Biochemist: The target is a DUF2007 domain-containing protein from Chloroflexota: MSWTYLITAPDQLIAEMWSELLSSYGVRARVRAGDTQSFLGVSAYPCRILVDEDDVDRAQELMKSELGVEFSDEP

The starting antibody Fv, numbered sequentially along each chain, is: VH: EVQLVQSGAEVKKPGESLKISCKGSGYNFRFALIGWVRQMPGKGLEWMGMIRVIRDKTYYSEKFKVQVTISADKSISTAYLQWSSLKASDTAMYYCARPSYSGTGSLDYWGQGTLVTVSS VL: DIVMTQTPLSLSVTPGQPASISCRSSQSLVNGDGNSRLHWYLQKPGQSPQLLIYEASNRFSGVPDRFSGSGSGTDFTLKISRVEAEDVGVYYCMQYFQRPYTFGQGTKVEIK

The two are predicted to dock like this:
Amino acid sequence: MSWTYLITAPDQLIAEMWSELLSSYGVRARVRAGDTQSFLGVSAYPCRILVDEDDVDRAQELMKSELGVEFSDEP
Amino acid sequence: EVQLVQSGAEVKKPGESLKISCKGSGYNFRFALIGWVRQMPGKGLEWMGMIRVIRDKTYYSEKFKVQVTISADKSISTAYLQWSSLKASDTAMYYCARPSYSGTGSLDYWGQGTLVTVSS
Amino acid sequence: DIVMTQTPLSLSVTPGQPASISCRSSQSLVNGDGNSRLHWYLQKPGQSPQLLIYEASNRFSGVPDRFSGSGSGTDFTLKISRVEAEDVGVYYCMQYFQRPYTFGQGTKVEIK
Repeated sequence: MSWTYLITAPDQLIAEMWSELLSSYGVRARVRAGDTQSFLGVSAYPCRILVDEDDVDRAQELMKSELGVEFSDEP
Repeated sequence: EVQLVQSGAEVKKPGESLKISCKGSGYNFRFALIGWVRQMPGKGLEWMGMIRVIRDKTYYSEKFKVQVTISADKSISTAYLQWSSLKASDTAMYYCARPSYSGTGSLDYWGQGTLVTVSS
Repeated sequence: DIVMTQTPLSLSVTPGQPASISCRSSQSLVNGDGNSRLHWYLQKPGQSPQLLIYEASNRFSGVPDRFSGSGSGTDFTLKISRVEAEDVGVYYCMQYFQRPYTFGQGTKVEIK
């Protein structure tokens, strides 16, 4: 079981919203902050969303269909 | 199609309570953020706060934190803005708006507004 | 709180001529991903605000290409290349960088 990068959300609130949607469809998601030192005085910083490598394609399809989020062809 | 439909105009007296509504449709409301924006007569836009519907978590502008309560009922896809005791200075147009699901924070869909008039 | 300052507050434009609105923030709006958390809205008379430009320079769906946004960090500009009668209303910039989110004072655009 291997956690694989799915997408970067612009902040933690959005990351949690996206991960909760994925979970509602049975896709386990993990949210990780970008740097270990978030910018002091900044309330928003990017967060990575990780999923099981076996779920990456399914997760991308859900994000597209439910939220209109597009993914690049580049890895 | 995404829509936010607000409750109708209200005419109230100082000291009365009021709860206005914003019903979302055409998208997965329970995972949404819903924001509230005030526009006093002849004035600009003010962000009041927002709610993260699935977690029932609210975020208030400090100016409004004691003035209003933001809530939601996800079973009927509806967010609320509520006063326990209205003041004449609460006379304004109130909009609900949705921060984009794409995460930019832009308010991509807005309700039609609810005019609240508070006068003796 | 981040203060958003718009200039001018009022603008009277001959139809077909360009218009330019400035928005300045009291601090940088650049997010960790390099994008500026700055959005532009138009409120036409008697209507709800509508999104025009997001993240400084991207036109929202259905917005005519005569609208363009530019700038980064603290200084932003909205331009209308040729003002039409339907562009009348109040234009607001908004930051979504730090709560509480804040709007500029608005710029009223009129046809003369």

All structures and outcomes here are computed predictions, not measurements.

Would you expect VH Ala32Ser to help this binder engage the target?

Structural biologist: No, predicted engagement seems unaffected. The starting design has no reliable pose, and in the mutant this CDR-H1 serine only grazes target Met17. The start remains the running best.

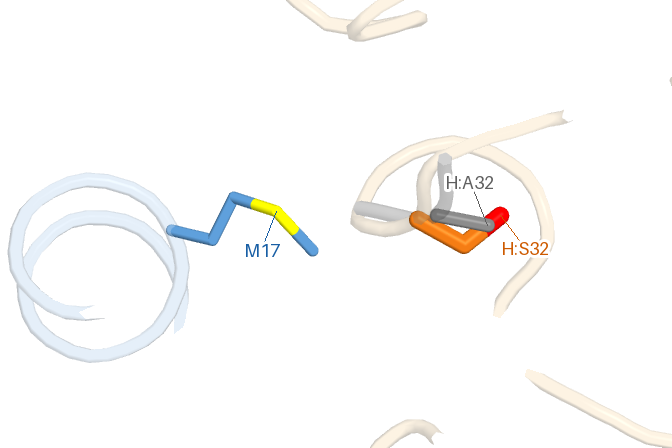
VH Ala32Ser beside target Met17, with the old side chain gray, the new one orange and target residues blue. In every panel, a dashed line is a polar contact in that particular model; the text counts only contacts that most of the models share.

Biochemist: Gain, loss or no change from VH Tyr101Trp?

Structural biologist: No predicted change. With either aromatic ring at this CDR-H3 position, the binder's placement stays uncertain, so there are no contacts to compare. Tyrosine stays.

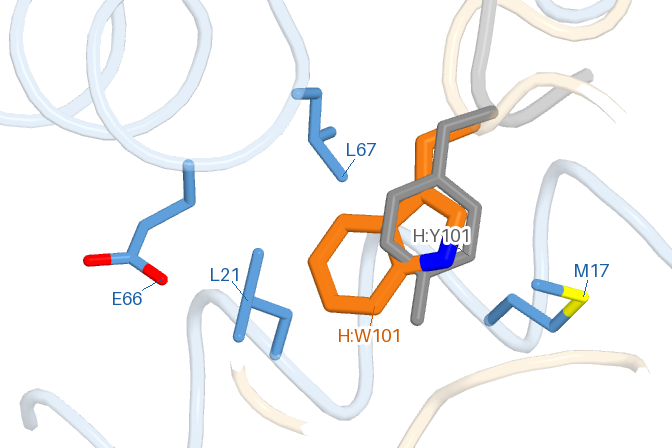
VH Tyr101Trp with target Met17, Leu21, Glu66 and Leu67.

Biochemist: Does the VL Asp33Leu mutant represent an improvement in binding?

Structural biologist: Yes, a predicted improvement. A credible pose now appears, with this CDR-L1 leucine resting against target Thr8, Pro10 and Pro46. Proline rings and a threonine methyl probably suit a nonpolar neighbor better than a charged aspartate. This becomes the running best.

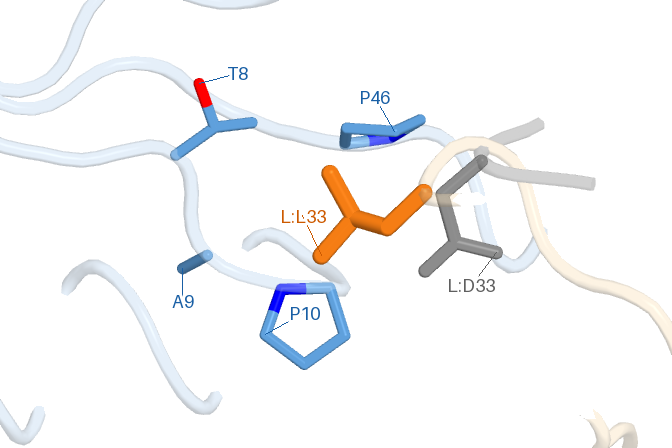
VL Asp33Leu with target Thr8, Ala9, Pro10 and Pro46.

Biochemist: Would VH Phe31Lys hurt the binder's grip?

Structural biologist: Yes, it is predicted to weaken binding greatly. The CDR-H1 phenylalanine lies against target Glu20 and Leu21, whereas lysine leaves no dependable pose. Despite the nearby glutamate, a positive charge apparently cannot substitute for nonpolar packing.

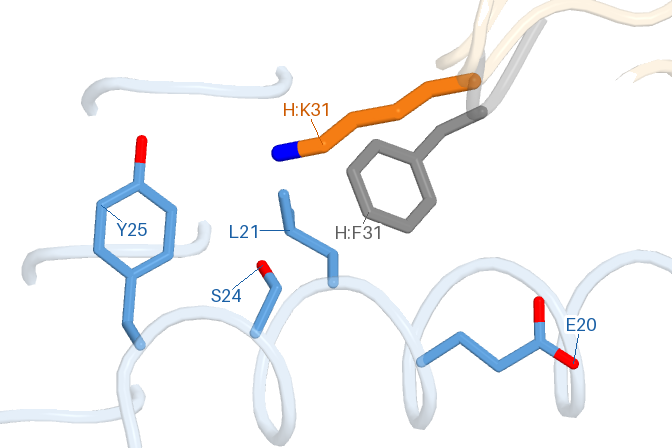
VH Phe31Lys with target Glu20, Leu21, Ser24 and Tyr25.

Biochemist: Does the binder bind better with VH Phe31Leu?

Structural biologist: No, about the same in the model. Leucine covers target Glu20 and Leu21 just as phenylalanine does. Together with the lysine result, that suggests hydrophobic bulk matters here more than aromaticity. The running best keeps phenylalanine.

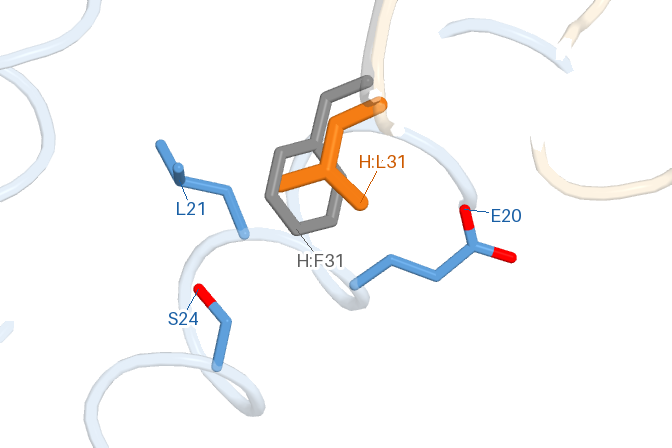
VH Phe31Leu with target Glu20, Leu21 and Ser24.

Biochemist: Is VH Ile54Ser bad news for binding?

Structural biologist: No, the prediction is good news. Isoleucine in CDR-H2 hardly reaches target Glu20, while serine hydrogen-bonds to it. A small hydroxyl-bearing side chain seems a better partner for that carboxylate, and the replacement is carried forward.

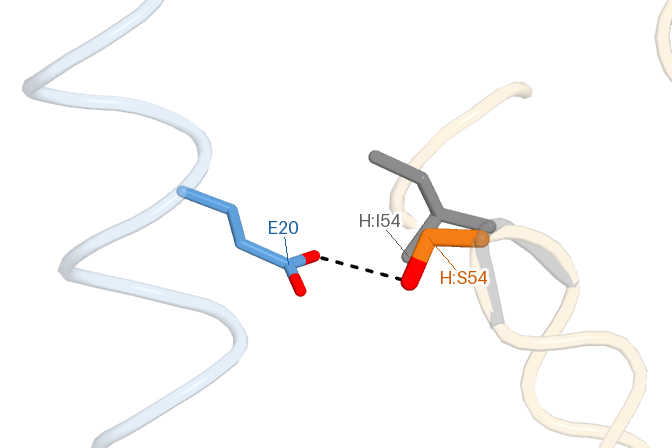
VH Ile54Ser with target Glu20.

Biochemist: Would you expect VH Arg55Gln to help engagement?

Structural biologist: No, modelled engagement is essentially unchanged. The CDR-H2 arginine's salt bridge with target Glu20 becomes a hydrogen bond from glutamine, so a neutral donor appears sufficient. Arginine stays.

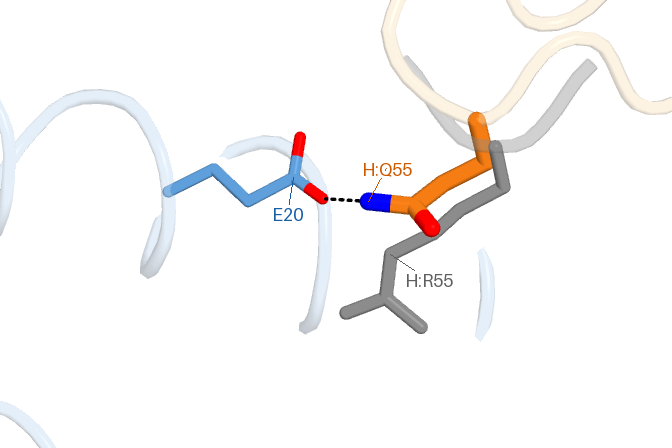
VH Arg55Gln with target Glu20.

Biochemist: Gain, loss or no change from VH Arg52His?

Structural biologist: A predicted loss. This CDR-H2 arginine touches target Leu13 and forms salt bridges with Glu16 and Glu20. Histidine, shorter and mostly neutral, keeps only the Leu13 contact. VH Arg55 picks up a bridge to target Glu16 and VH Tyr101 meets target Met17, but these apparently do not compensate.

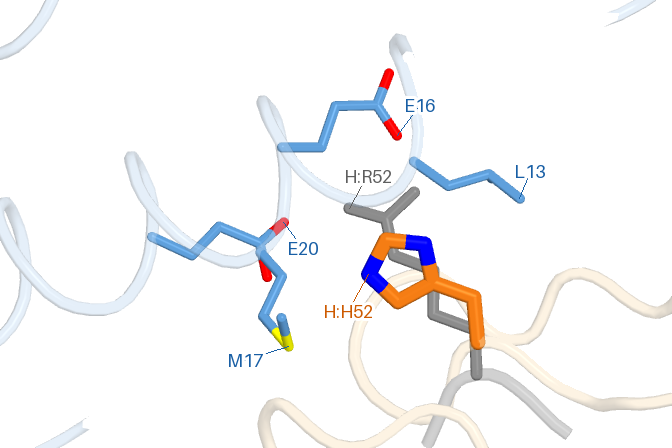
VH Arg52His with target Leu13, Glu16, Met17 and Glu20.

Biochemist: Is VH Gly103Tyr an improvement?

Structural biologist: No, a large computed regression. The CDR-H3 glycine skims target Pro10, Ile14 and Trp18, while tyrosine finds no lasting contact. The backbone hydrogen bond between VH Ser102 and target Leu67 disappears, although VH Leu33 and Arg52 gain contact with target Met17. The loop may need glycine's small size or flexibility.

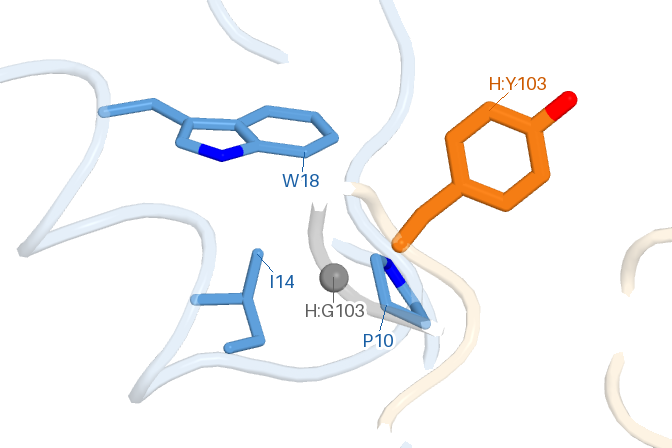
VH Gly103Tyr with target Pro10, Ile14 and Trp18.

Biochemist: Would VL Asn31Leu hurt the binder's grip?

Structural biologist: Yes, predicted binding weakens sharply. The CDR-L1 asparagine only brushes target Pro10. Leucine settles against target Pro46, but VL Leu33 loses both target prolines. New contacts form elsewhere: VL Arg37 hydrogen-bonds to the target's Pro10 backbone, VH Leu33 meets target Met17, and VH Arg52 leans on target Glu16. Disrupting the VL Leu33 patch plausibly outweighs them.

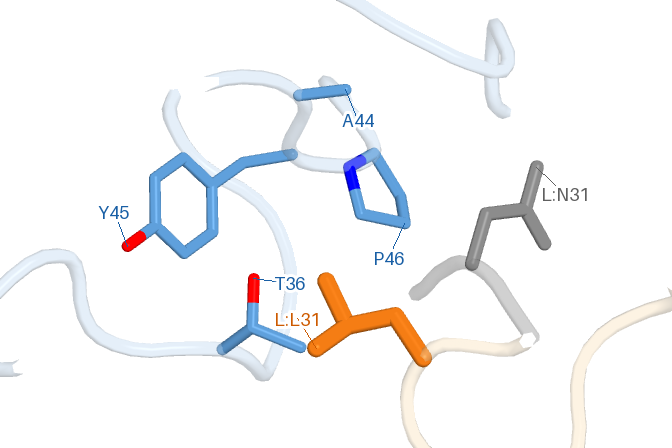
VL Asn31Leu, with the old binder laid onto the new pose, beside target Thr36, Ala44, Tyr45 and Pro46.

Biochemist: Does the binder do better with VL Asn31Trp?

Structural biologist: No, it is predicted to do far worse. Asparagine's light touch on target Pro10 gives way to an uncertain pose, so contacts cannot explain the result. Both larger, more hydrophobic replacements fare badly, suggesting this position favors something small and polar.

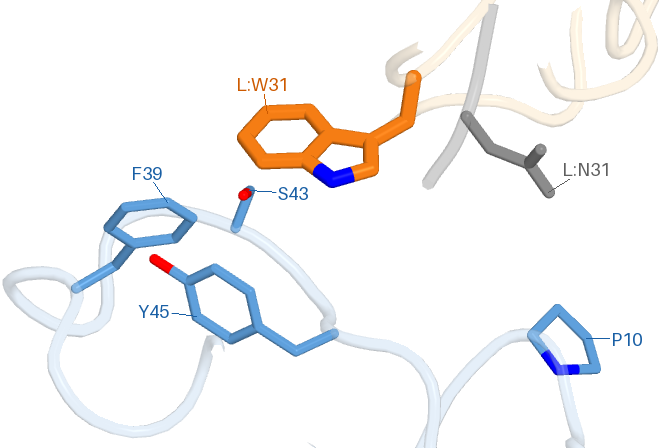
VL Asn31Trp, laid onto the earlier design's pose, beside target Pro10, Phe39, Ser43 and Tyr45.

Biochemist: Is VH Ser102Arg bad news for binding?

Structural biologist: No, neither good nor bad in the prediction. Serine in CDR-H3 shares a backbone-to-backbone hydrogen bond with target Leu67; arginine instead lies along target Gly68 and Val69. The trade looks roughly even, and serine stays.

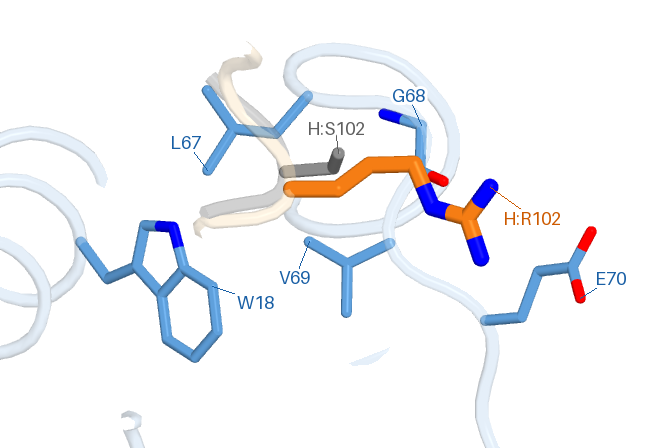
VH Ser102Arg with target Trp18, Leu67, Gly68, Val69 and Glu70.

Biochemist: Would you expect VH Ser54Thr to help?

Structural biologist: No, it is expected to hinder engagement. Threonine keeps the hydrogen bond to target Glu20, but the backbone bond between VH Ser102 and target Leu67 is lost. Threonine and isoleucine both branch close to the backbone and both trail serine, so that bulk may shift the fit.

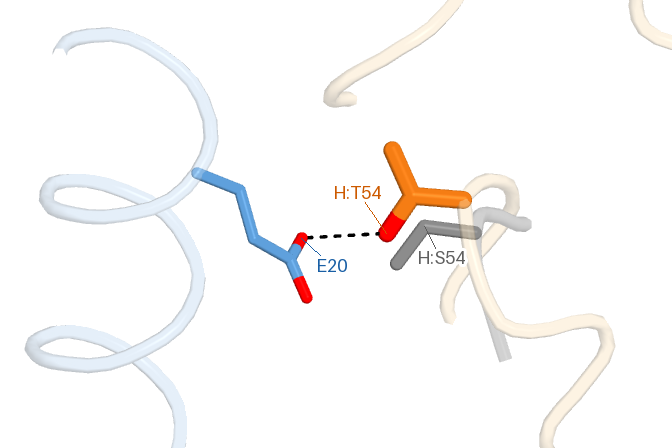
VH Ser54Thr with target Glu20.

Biochemist: Gain, loss or no change from VH Tyr59Met?

Structural biologist: No computed change. Both side chains make glancing contact with target Leu13 from CDR-H2, so the ring seems dispensable. The running best retains tyrosine.

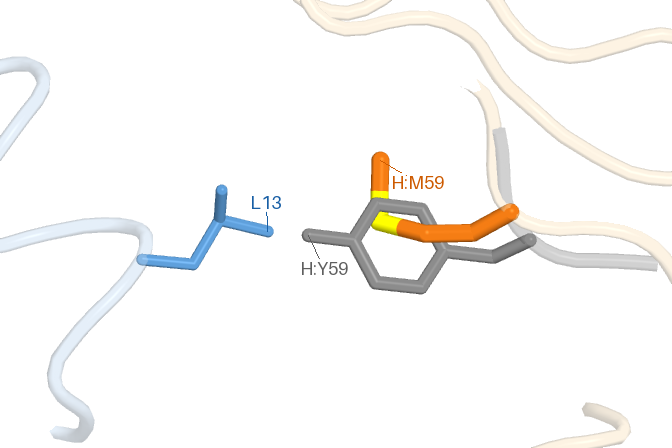
VH Tyr59Met with target Leu13.

Biochemist: Does VH Tyr59Val represent an improvement?

Structural biologist: No, a predicted regression. Valine loses even that light contact with target Leu13. It probably lacks the reach that tyrosine and methionine share.

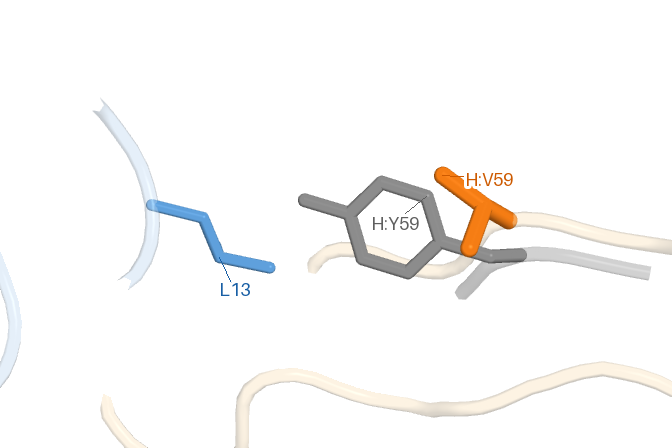
VH Tyr59Val with target Leu13.

Biochemist: Would VH Tyr101Leu hurt the binder's grip?

Structural biologist: No, it is predicted to improve it greatly, and becomes the running best. Both residues hydrogen-bond through their backbone to target Trp18 and sit against Leu67. The differences lie elsewhere: VH Asn28 gains a hydrogen bond to target Glu66, and VH Leu33 and Arg52 close onto target Met17. The smaller leucine may let the loops seat more snugly. Those Met17 contacts also appear with VH Gly103Tyr, however, so they alone do not ensure a gain.

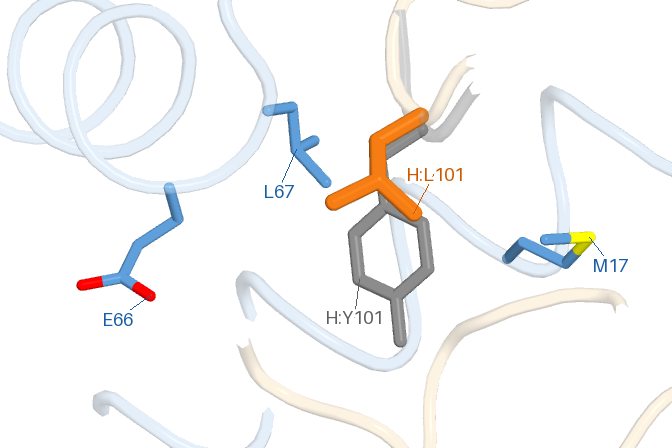
VH Tyr101Leu with target Met17, Glu66 and Leu67.

Biochemist: Which design ranks best overall?

Structural biologist: The one combining VH Ile54Ser/Tyr101Leu with VL Asp33Leu. It ranks far above the start and has a confidently predicted interface.

Its sequence is: VH: EVQLVQSGAEVKKPGESLKISCKGSGYNFRFALIGWVRQMPGKGLEWMGMIRVSRDKTYYSEKFKVQVTISADKSISTAYLQWSSLKASDTAMYYCARPSLSGTGSLDYWGQGTLVTVSS VL: DIVMTQTPLSLSVTPGQPASISCRSSQSLVNGLGNSRLHWYLQKPGQSPQLLIYEASNRFSGVPDRFSGSGSGTDFTLKISRVEAEDVGVYYCMQYFQRPYTFGQGTKVEIK

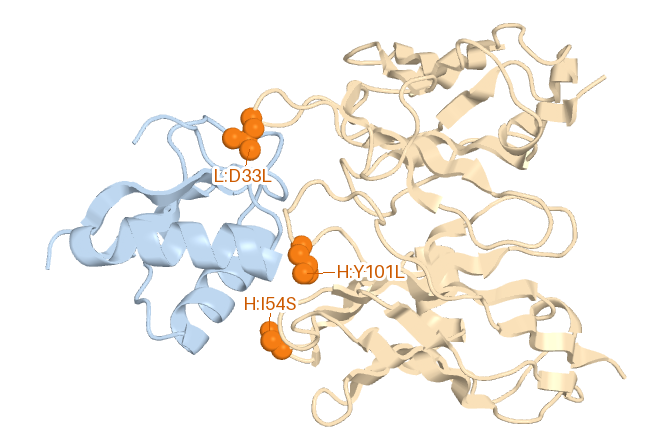
The whole final complex, with the target pale blue, the binder pale orange and side chains that differ from the start as orange spheres.

Biochemist: What does this target want from a binder?

Structural biologist: The predictions favor polar partners for the target's helical Glu16 and Glu20: arginine at VH 52 to bridge both, a small serine at VH 54, and a donor such as arginine or glutamine at VH 55.

Around these, they favor nonpolar packing. Phenylalanine or leucine at VH 31 covers target Leu21, VH Leu33 meets target Leu13 and Met17, and tyrosine or methionine at VH 59 reaches target Leu13. Leucine at VL 33 suits the target's Pro10 and Pro46. In CDR-H3, leucine is preferred at VH 101, where it and VH Ser102 make backbone hydrogen bonds to target Trp18 and Leu67 respectively, while VH Asn28 in CDR-H1 reaches target Glu66.

They disfavor lysine at VH 31, aspartate at VL 33, histidine at VH 52, beta-branched residues at VH 54 and 59, and bulky replacements for VH Gly103 or VL Asn31. Those last two make little contact with the target, yet enlarging either is predicted to be very costly.